The target is a very short patch repair endonuclease from Actinomycetota, a type of enzyme that nicks DNA at T:G mismatches. The site is mostly helical, with some strand and loop, and mixes charged side chains with hydrophobic patches.

Target sequence: MRRNRCRDTAAELAVRRELHRRGYRFLVDATPAGTNRRRRADVVLRGPRIALFVDGCFWHSCPEHLHLPRANADWWRAKLASVVARDRDTDRHLLEHGWWPTRAWEHEDPADVVDDVAVAVRLRRILAALA

The binder is a 122-residue nanobody, which starts as: QVQLQESGGGLVQPGGSLRLSCAASGFNIYEYSMSWVRQAPGEGREWVSSINPMRGRLYYADSVKGRFTIARDNVKNTLYLLMDSLKSDDTAVYYCAKGKGEYGGRGDIDYWGQGTQVTVSS

In silico complex, binder last:
């Protein structure tokens, strides 16, 4: 059985369970419609067009938890910088195609993460009414 | 070049509503802290509301909680302030403000708009 272990982290599962508990419908590990197939999101809410990413604190340079390994610090610094640059490029690509990226850190309470998703859904509804 | 252009101000009676807009160009508002700041005649600047970059956590001054709603249209690159239940104390010039950092907080303001006048009087 093949499995993509990077996509089912404990943090991702916890956020997905909270989304489900609150009645959200979503796709998992999916490319937001009309975007580059390489730009997969951990969770996709198609109705409000929201793409959610649950980022590891080390790899995505969390301001609170980033500590560079002592060995090969220059290599690690460059490697982590490239991940941040790709995150920014992905966010811009999604925005250009009408999707709202939302990022949460793995250390965050799933309830707080889904509260932020709920705010984003509410904002998109408000903006649609203003059009 | 960064530009912020506010609109939607005007004269309104107490209890009324207004919608302020801030069209941004030269940067992506999704990536920066964005704020509304107001200045009443003869007063200093008073922070009103902010939205954090990326995740869009919302913040409000106590004086406007429950009456004002900040909204960010990431696709149109436009910031809004929806003002309800307006009071005479809300009379001020309202400014749109861009934060400095990519993941910065609400306190580091980089650019200001020209402002739009809101007047609440009977």
């Amino acid at each position: 059985m093949r499995r993509n272990r990077c996509r089912d982290t404990a943090a991702e599962l916890a956020v997905r369970r909270e989304l489900h508990r609150r009645g959200y419908r979503f796709l998992v590990d999916a490319t937001p419609a009309g975007t580059n197939r390489r730009r997969r999101a951990d969770v996709v809410l198609r109705g409000p067009r929201i793409a959610l990413f649950v980022d590891g604190c080390f790899w995505h340079s969390c301001p609170e938890h980033l500590h560079l390994p002592r060995a090969n610090a220059d290599w690690w610094r460059a490697k982590l910088a490239s991940v941040v640059a790709r995150d920014r490029d992905t966010d811009r690509h999604l925005l250009e195609h009408g999707w709202w990226p939302t990022r949460a850190w793995e250390h965050e309470d799933p309830a707080d993460v889904v509260d932020d998703v709920a705010v984003a859904v509410r904002l998109r509804r408000i903006l649609a009414a203003l059009a | 070049q960064v530009q912020l252009q506010e609109s939607g101000g005007g004269l309104v009676q107490p209890g009324g509503s207004l919608r302020l807009s801030c069209a941004a160009s030269g940067f992506n508002i999704y990536e920066y802290s964005m704020s509304w700041v107001r200045q009443a005649p003869g007063e200093g600047r008073e922070w009103v509301s902010s939205i954090n970059p990326m995740r869009g956590r919302l913040y409000y001054a106590d004086s406007v909680k429950g009456r004002f709603t900040i909204a960010r249209d990431n696709v149109k690159n436009t910031l809004y302030l929806l003002m309800d239940s307006l009071k005479s104390d809300d009379t001020a010039v309202y400014y749109c403000a861009k934060g400095k950092g990519e993941y910065g907080g609400r306190g580091d303001i980089d650019y200001w708009g020209q402002g739009t006048q809101v007047t609440v009087s009977s």

Every binding verdict here comes from a computed assessment of a predicted structure, and nothing is measured. Numbering runs sequentially along each chain, with no antibody scheme. Each variant is built on the best design so far, the baseline, and compared with it.

Tyr30→Asn in CDR1 is predicted to be about equivalent to the baseline. The tyrosine hydrogen-bonds to target Asp91 and lies against Asp91, Leu95 and Pro101, while asparagine keeps only the Leu95 contact. The ring's other contacts appear dispensable in this setting, but with no gain, Tyr30 stays.

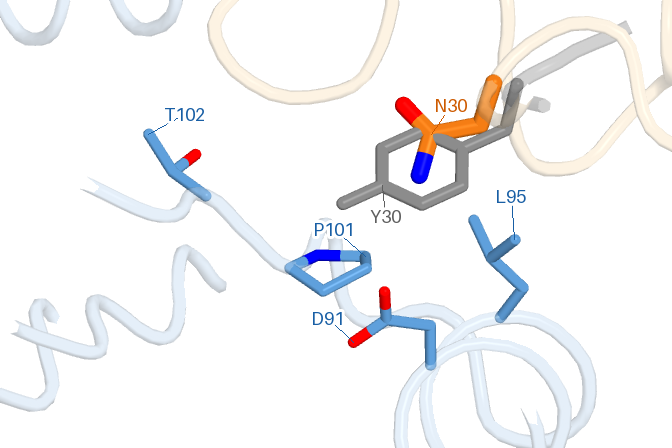
Tyr30→Asn, with the old side chain in gray, the new one in orange, and target Asp91, Leu95, Pro101 and Thr102 in blue. Throughout, dashed lines are the polar contacts of just the one model drawn; the text counts only contacts that most of the models share.

The binder bearing Met54→Tyr in CDR2 is expected to engage the target about as tightly as the baseline does. Methionine rests against target Arg88, and tyrosine does the same while adding a hydrogen bond to it. Such a bond may only repay the cost of displacing water.

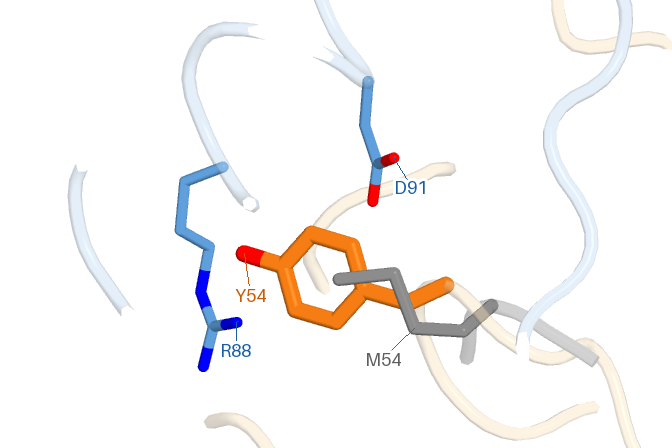
Met54→Tyr beside target Arg88 and Asp91.

For Arg57→Leu in CDR2, the predicted outcome is a loss of affinity. Arginine forms a salt bridge with target Asp116, which leucine cannot do. The missing charge is a likely cause, though the variant cannot be placed reliably on the target.

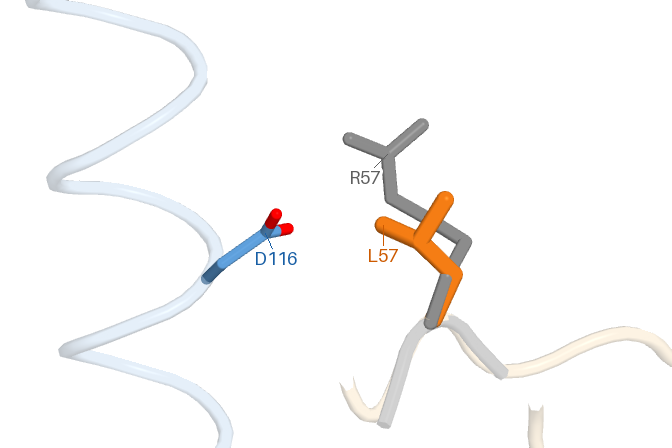
Arg57→Leu near target Asp116, with the variant overlaid on the earlier design's pose.

Met54→Arg seems to help binding in the model. In place of methionine's contact with target Arg88, arginine makes a salt bridge to target Asp91. It also sits near the positive charge of Arg88, but the attraction apparently outweighs the repulsion. Arg54 joins the baseline.

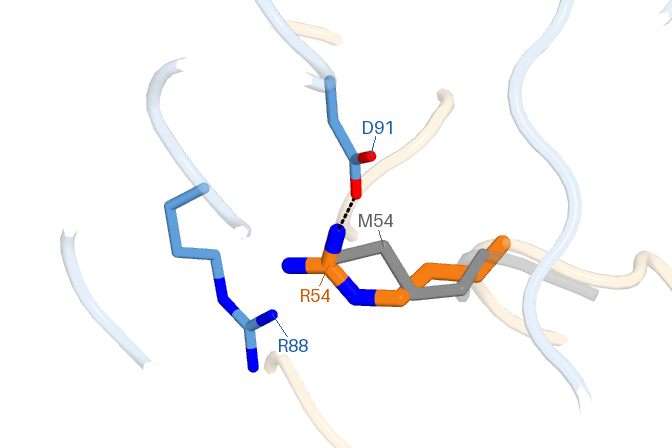
Met54→Arg with target Arg88 and Asp91.

After Tyr103→Ser in CDR3, the modelled interface is plausibly as stable as before. Tyr103 touches and hydrogen-bonds to target Arg88 in the starting design, but has no steady partner once Arg54 is present. Serine finds none either.

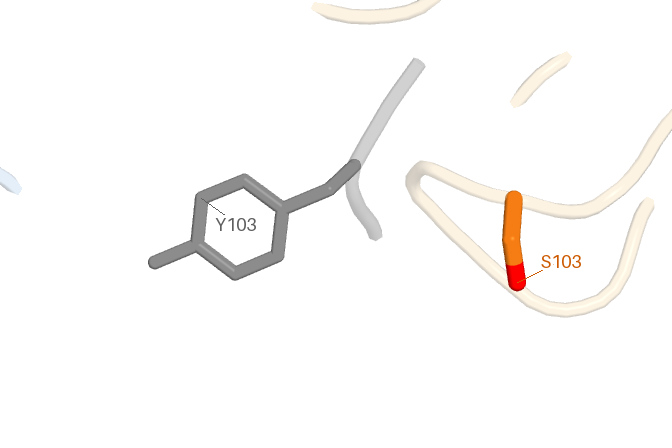
Tyr103→Ser, with the old binder overlaid on the new pose and no target residue close enough to draw.

For Tyr103→Asp, the computed binding call is essentially unchanged. An acid could in principle pair with one of the target's arginines, but neither the old nor the new side chain holds a lasting contact.

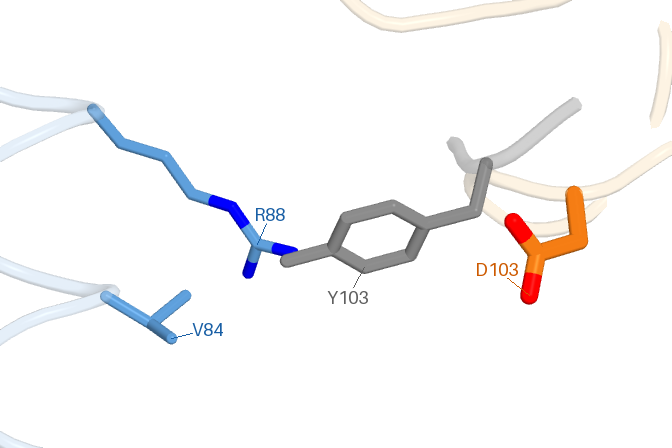
Tyr103→Asp with target Val84 and Arg88.

Tyr103→Gly comes out level with the baseline in predicted binding. Neither residue engages the target consistently. Elsewhere, binder Glu31 regains the salt bridge to target Arg92 that it has in the starting design, without a clear benefit.

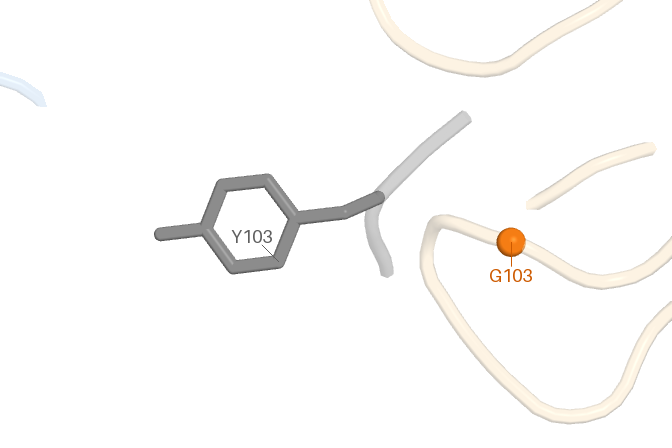
Tyr103→Gly, with the old binder superimposed on the new pose and no target residue in range.

With Tyr30→Pro, the binder is predicted to hold the target less tightly than the baseline does. Proline loses the tyrosine's contacts with target Asp91, Leu95 and Pro101, including a hydrogen bond to the Pro101 backbone. New contacts from binder Arg54 to target Trp105 and binder Arg55 to target Ala104 do not compensate. Since asparagine is tolerated in the starting design, the trouble may be losing Leu95 as well, or proline's constraint on the loop.

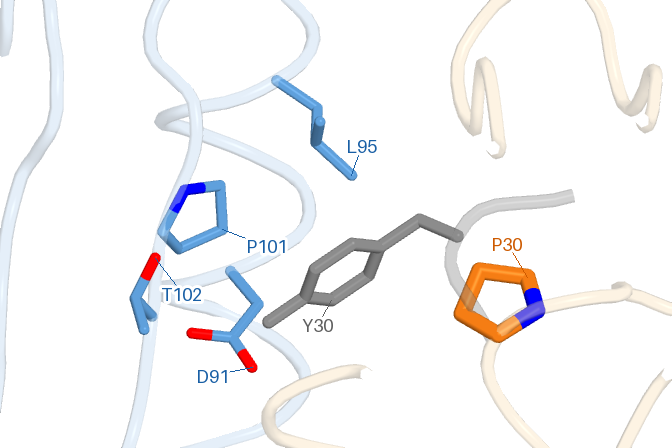
Tyr30→Pro facing target Asp91, Leu95, Pro101 and Thr102.

Arg57→Asn brings a large predicted loss of affinity. Asparagine is short and neutral, so it cannot reproduce the salt bridge to target Asp116, and no dependable binding arrangement emerges. Together with the leucine result, this suggests that the position needs arginine's charge, its reach, or both.

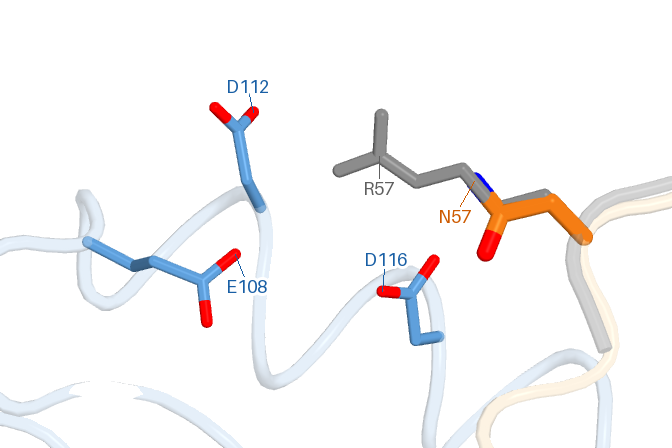
Arg57→Asn near target Glu108, Asp112 and Asp116.

Asn28→Asp in CDR1 seems to hurt predicted binding. Asn28 has no stable target contact and the variant's placement is uncertain, so contacts do not explain the result.

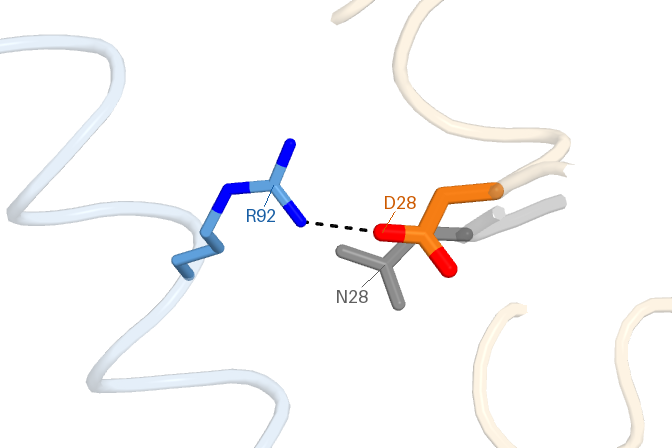
Asn28→Asp near target Arg92.

Tyr30→Arg leaves the computed interface plausibly about as stable as it was. Arginine replaces the hydrogen bond to target Asp91 with a salt bridge, and keeps the contacts with Leu95 and Pro101. Binder Tyr80 picks up target Leu130, while binder Asn74 loses Leu95. The changes may simply balance, and Tyr30 remains.

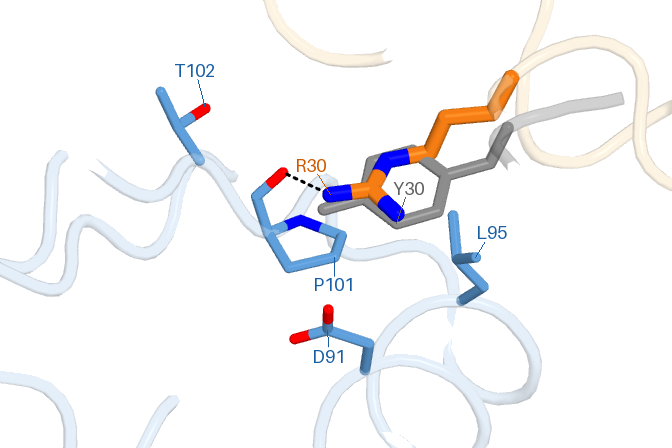
Tyr30→Arg among target Asp91, Leu95, Pro101 and Thr102.

The call on Tyr103→Glu is no real change in predicted binding. Like the tyrosine, glutamate has no regular partner on the target. With serine, aspartate and glycine also neutral, this side chain appears to contribute little.

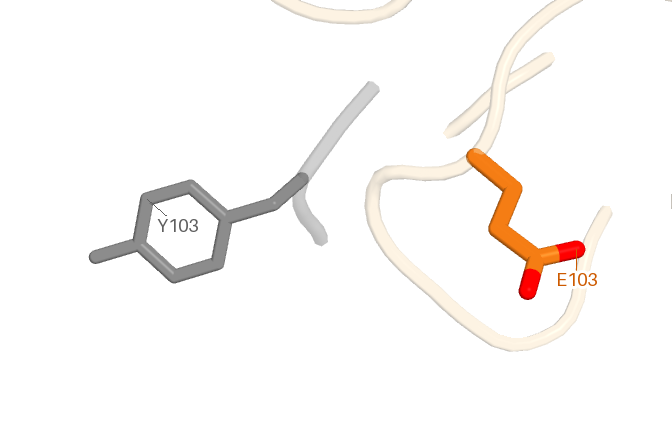
Tyr103→Glu, with the old binder placed on the new pose and no target residue near enough to show.

Set against the baseline, Asn28→Ile is predicted to bind more strongly. Where asparagine has no steady contact, isoleucine settles against target Arg92, and binder Glu31 forms its salt bridge to the same residue. Arginine has a hydrocarbon stem beneath its charged tip, so isoleucine may brace the stem while glutamate pairs with the tip. Ile28 is carried forward.

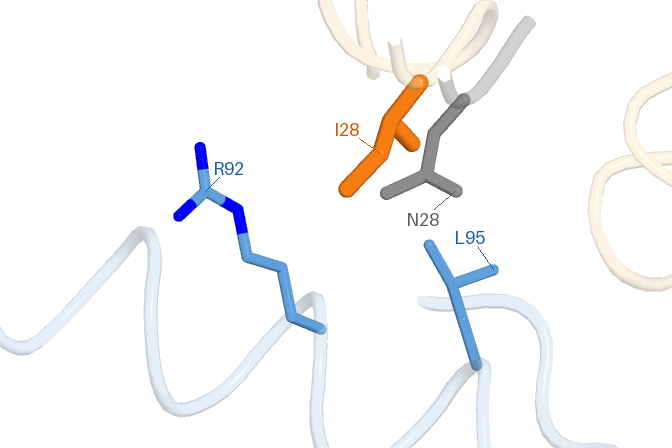
Asn28→Ile beside target Arg92 and Leu95.

The binder carrying Ile28→Gln is expected to grip the target less tightly than the new baseline. Glutamine gives up the packing against target Arg92 and only grazes Leu95, and the salt bridge from binder Glu31 disappears too. This supports a preference for a nonpolar side chain here.

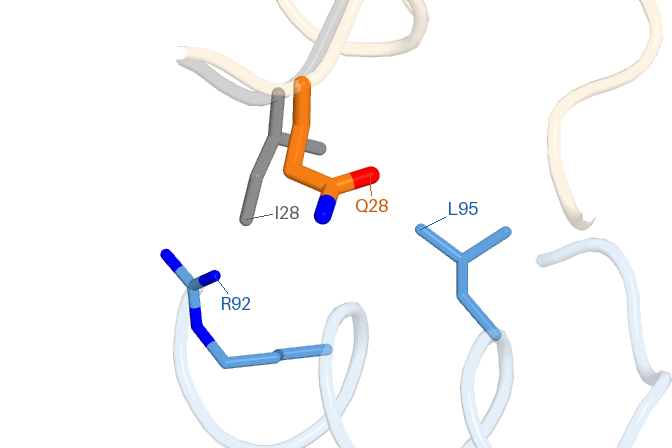
Ile28→Gln with target Arg92 and Leu95.

For Tyr30→Arg, now with Ile28 present, the prediction is a large drop in affinity. Locally, arginine again trades the hydrogen bond to target Asp91 for a salt bridge and still meets Leu95 and Pro101. However, binder Ile28 and Glu31 both lose target Arg92, and binder Arg55 loses target Val113. The swap probably costs more now because it disrupts an Arg92 arrangement that the earlier baseline lacks. A neutral swap need not stay neutral when its neighbours change.

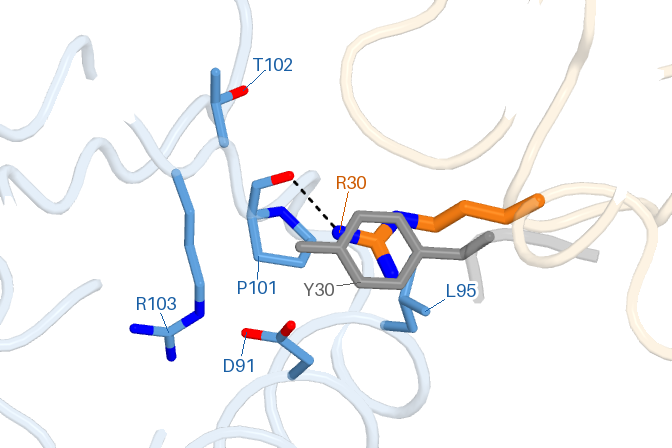
Tyr30→Arg with target Asp91, Leu95, Pro101, Thr102 and Arg103.

Arg55→Tyr in CDR2 appears to hurt modelled binding. Arginine bridges to target Glu108 and Asp116 and touches Val113. Tyrosine instead hydrogen-bonds to the target's own Asp55 and lies against that residue, Arg103, Ala104 and Trp105. Binder Arg54 gains a backbone hydrogen bond with target Arg103 and binder Arg57 gains a bridge to Glu108, while binder Arg19 loses target Leu130. The bulky ring may force a less favorable overall fit despite its new contacts.

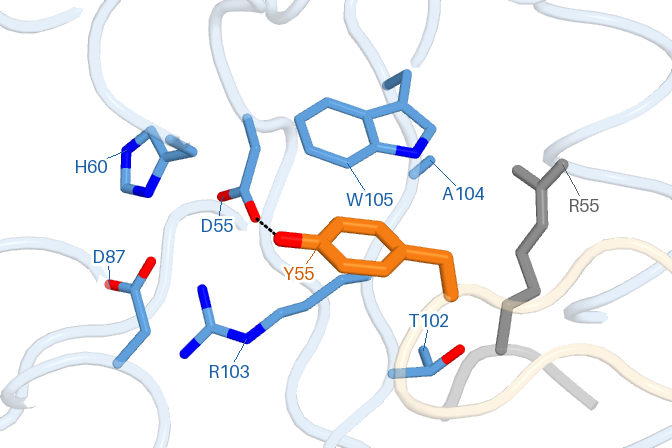
Binder Arg55→Tyr with target residues including Asp55, Arg103, Ala104 and Trp105.

After Arg55→Ser, the predicted interface is plausibly more stable. Serine also gives up the bridges to target Glu108 and Asp116, but makes a backbone hydrogen bond to target Thr102. Binder Arg54 gains one to Thr102 as well and leans on target Arg103, while binder Arg57 takes over Glu108. That last bridge also appears with tyrosine, so the likelier advantage is that a small residue lets CDR2 settle against the target's strand. Ser55 is kept.

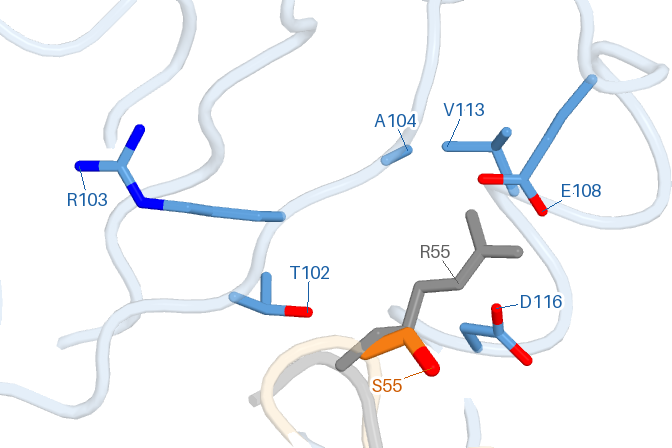
Arg55→Ser with target Thr102, Arg103, Ala104, Glu108, Val113 and Asp116.

The best design overall is Asn28→Ile + Met54→Arg + Arg55→Ser. It is predicted to bind far better than the start, with moderate confidence in the modelled interface.

Final sequence: QVQLQESGGGLVQPGGSLRLSCAASGFIIYEYSMSWVRQAPGEGREWVSSINPRSGRLYYADSVKGRFTIARDNVKNTLYLLMDSLKSDDTAVYYCAKGKGEYGGRGDIDYWGQGTQVTVSS

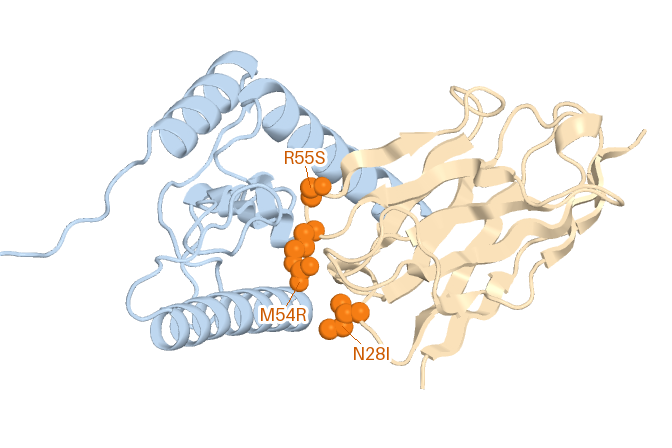
The whole final complex, with the target in pale blue, the binder in pale orange, and binder Ile28, Arg54 and Ser55 as orange spheres.

The predictions favor a binder that works mainly through CDR1 and CDR2. In CDR1, they favor nonpolar Ile28 against target Arg92, alongside the salt bridge from binder Glu31, and Tyr30 over target Asp91, Leu95 and Pro101. In CDR2, they favor Arg57 pairing with target Glu108 and Asp116, a small serine at 55, and arginine at 54, which ends up against target Thr102 and Arg103 rather than Asp91.

Binder Leu58 and framework residues Arg19, Asp73 and Tyr80 cover the target's hydrophobic Val119, Leu123, Leu127 and Leu130, and binder Glu102 pairs with target Arg88, though no swap tests these contacts. Binder position 103 tolerates every replacement tried, although its tyrosine touches target Pro63 in the final model.

On the binder, the predictions argue against neutral replacements for Arg57, aspartate or glutamine at 28, a bulky tyrosine at 55, proline at 30, and arginine at 30 once Ile28 is in place.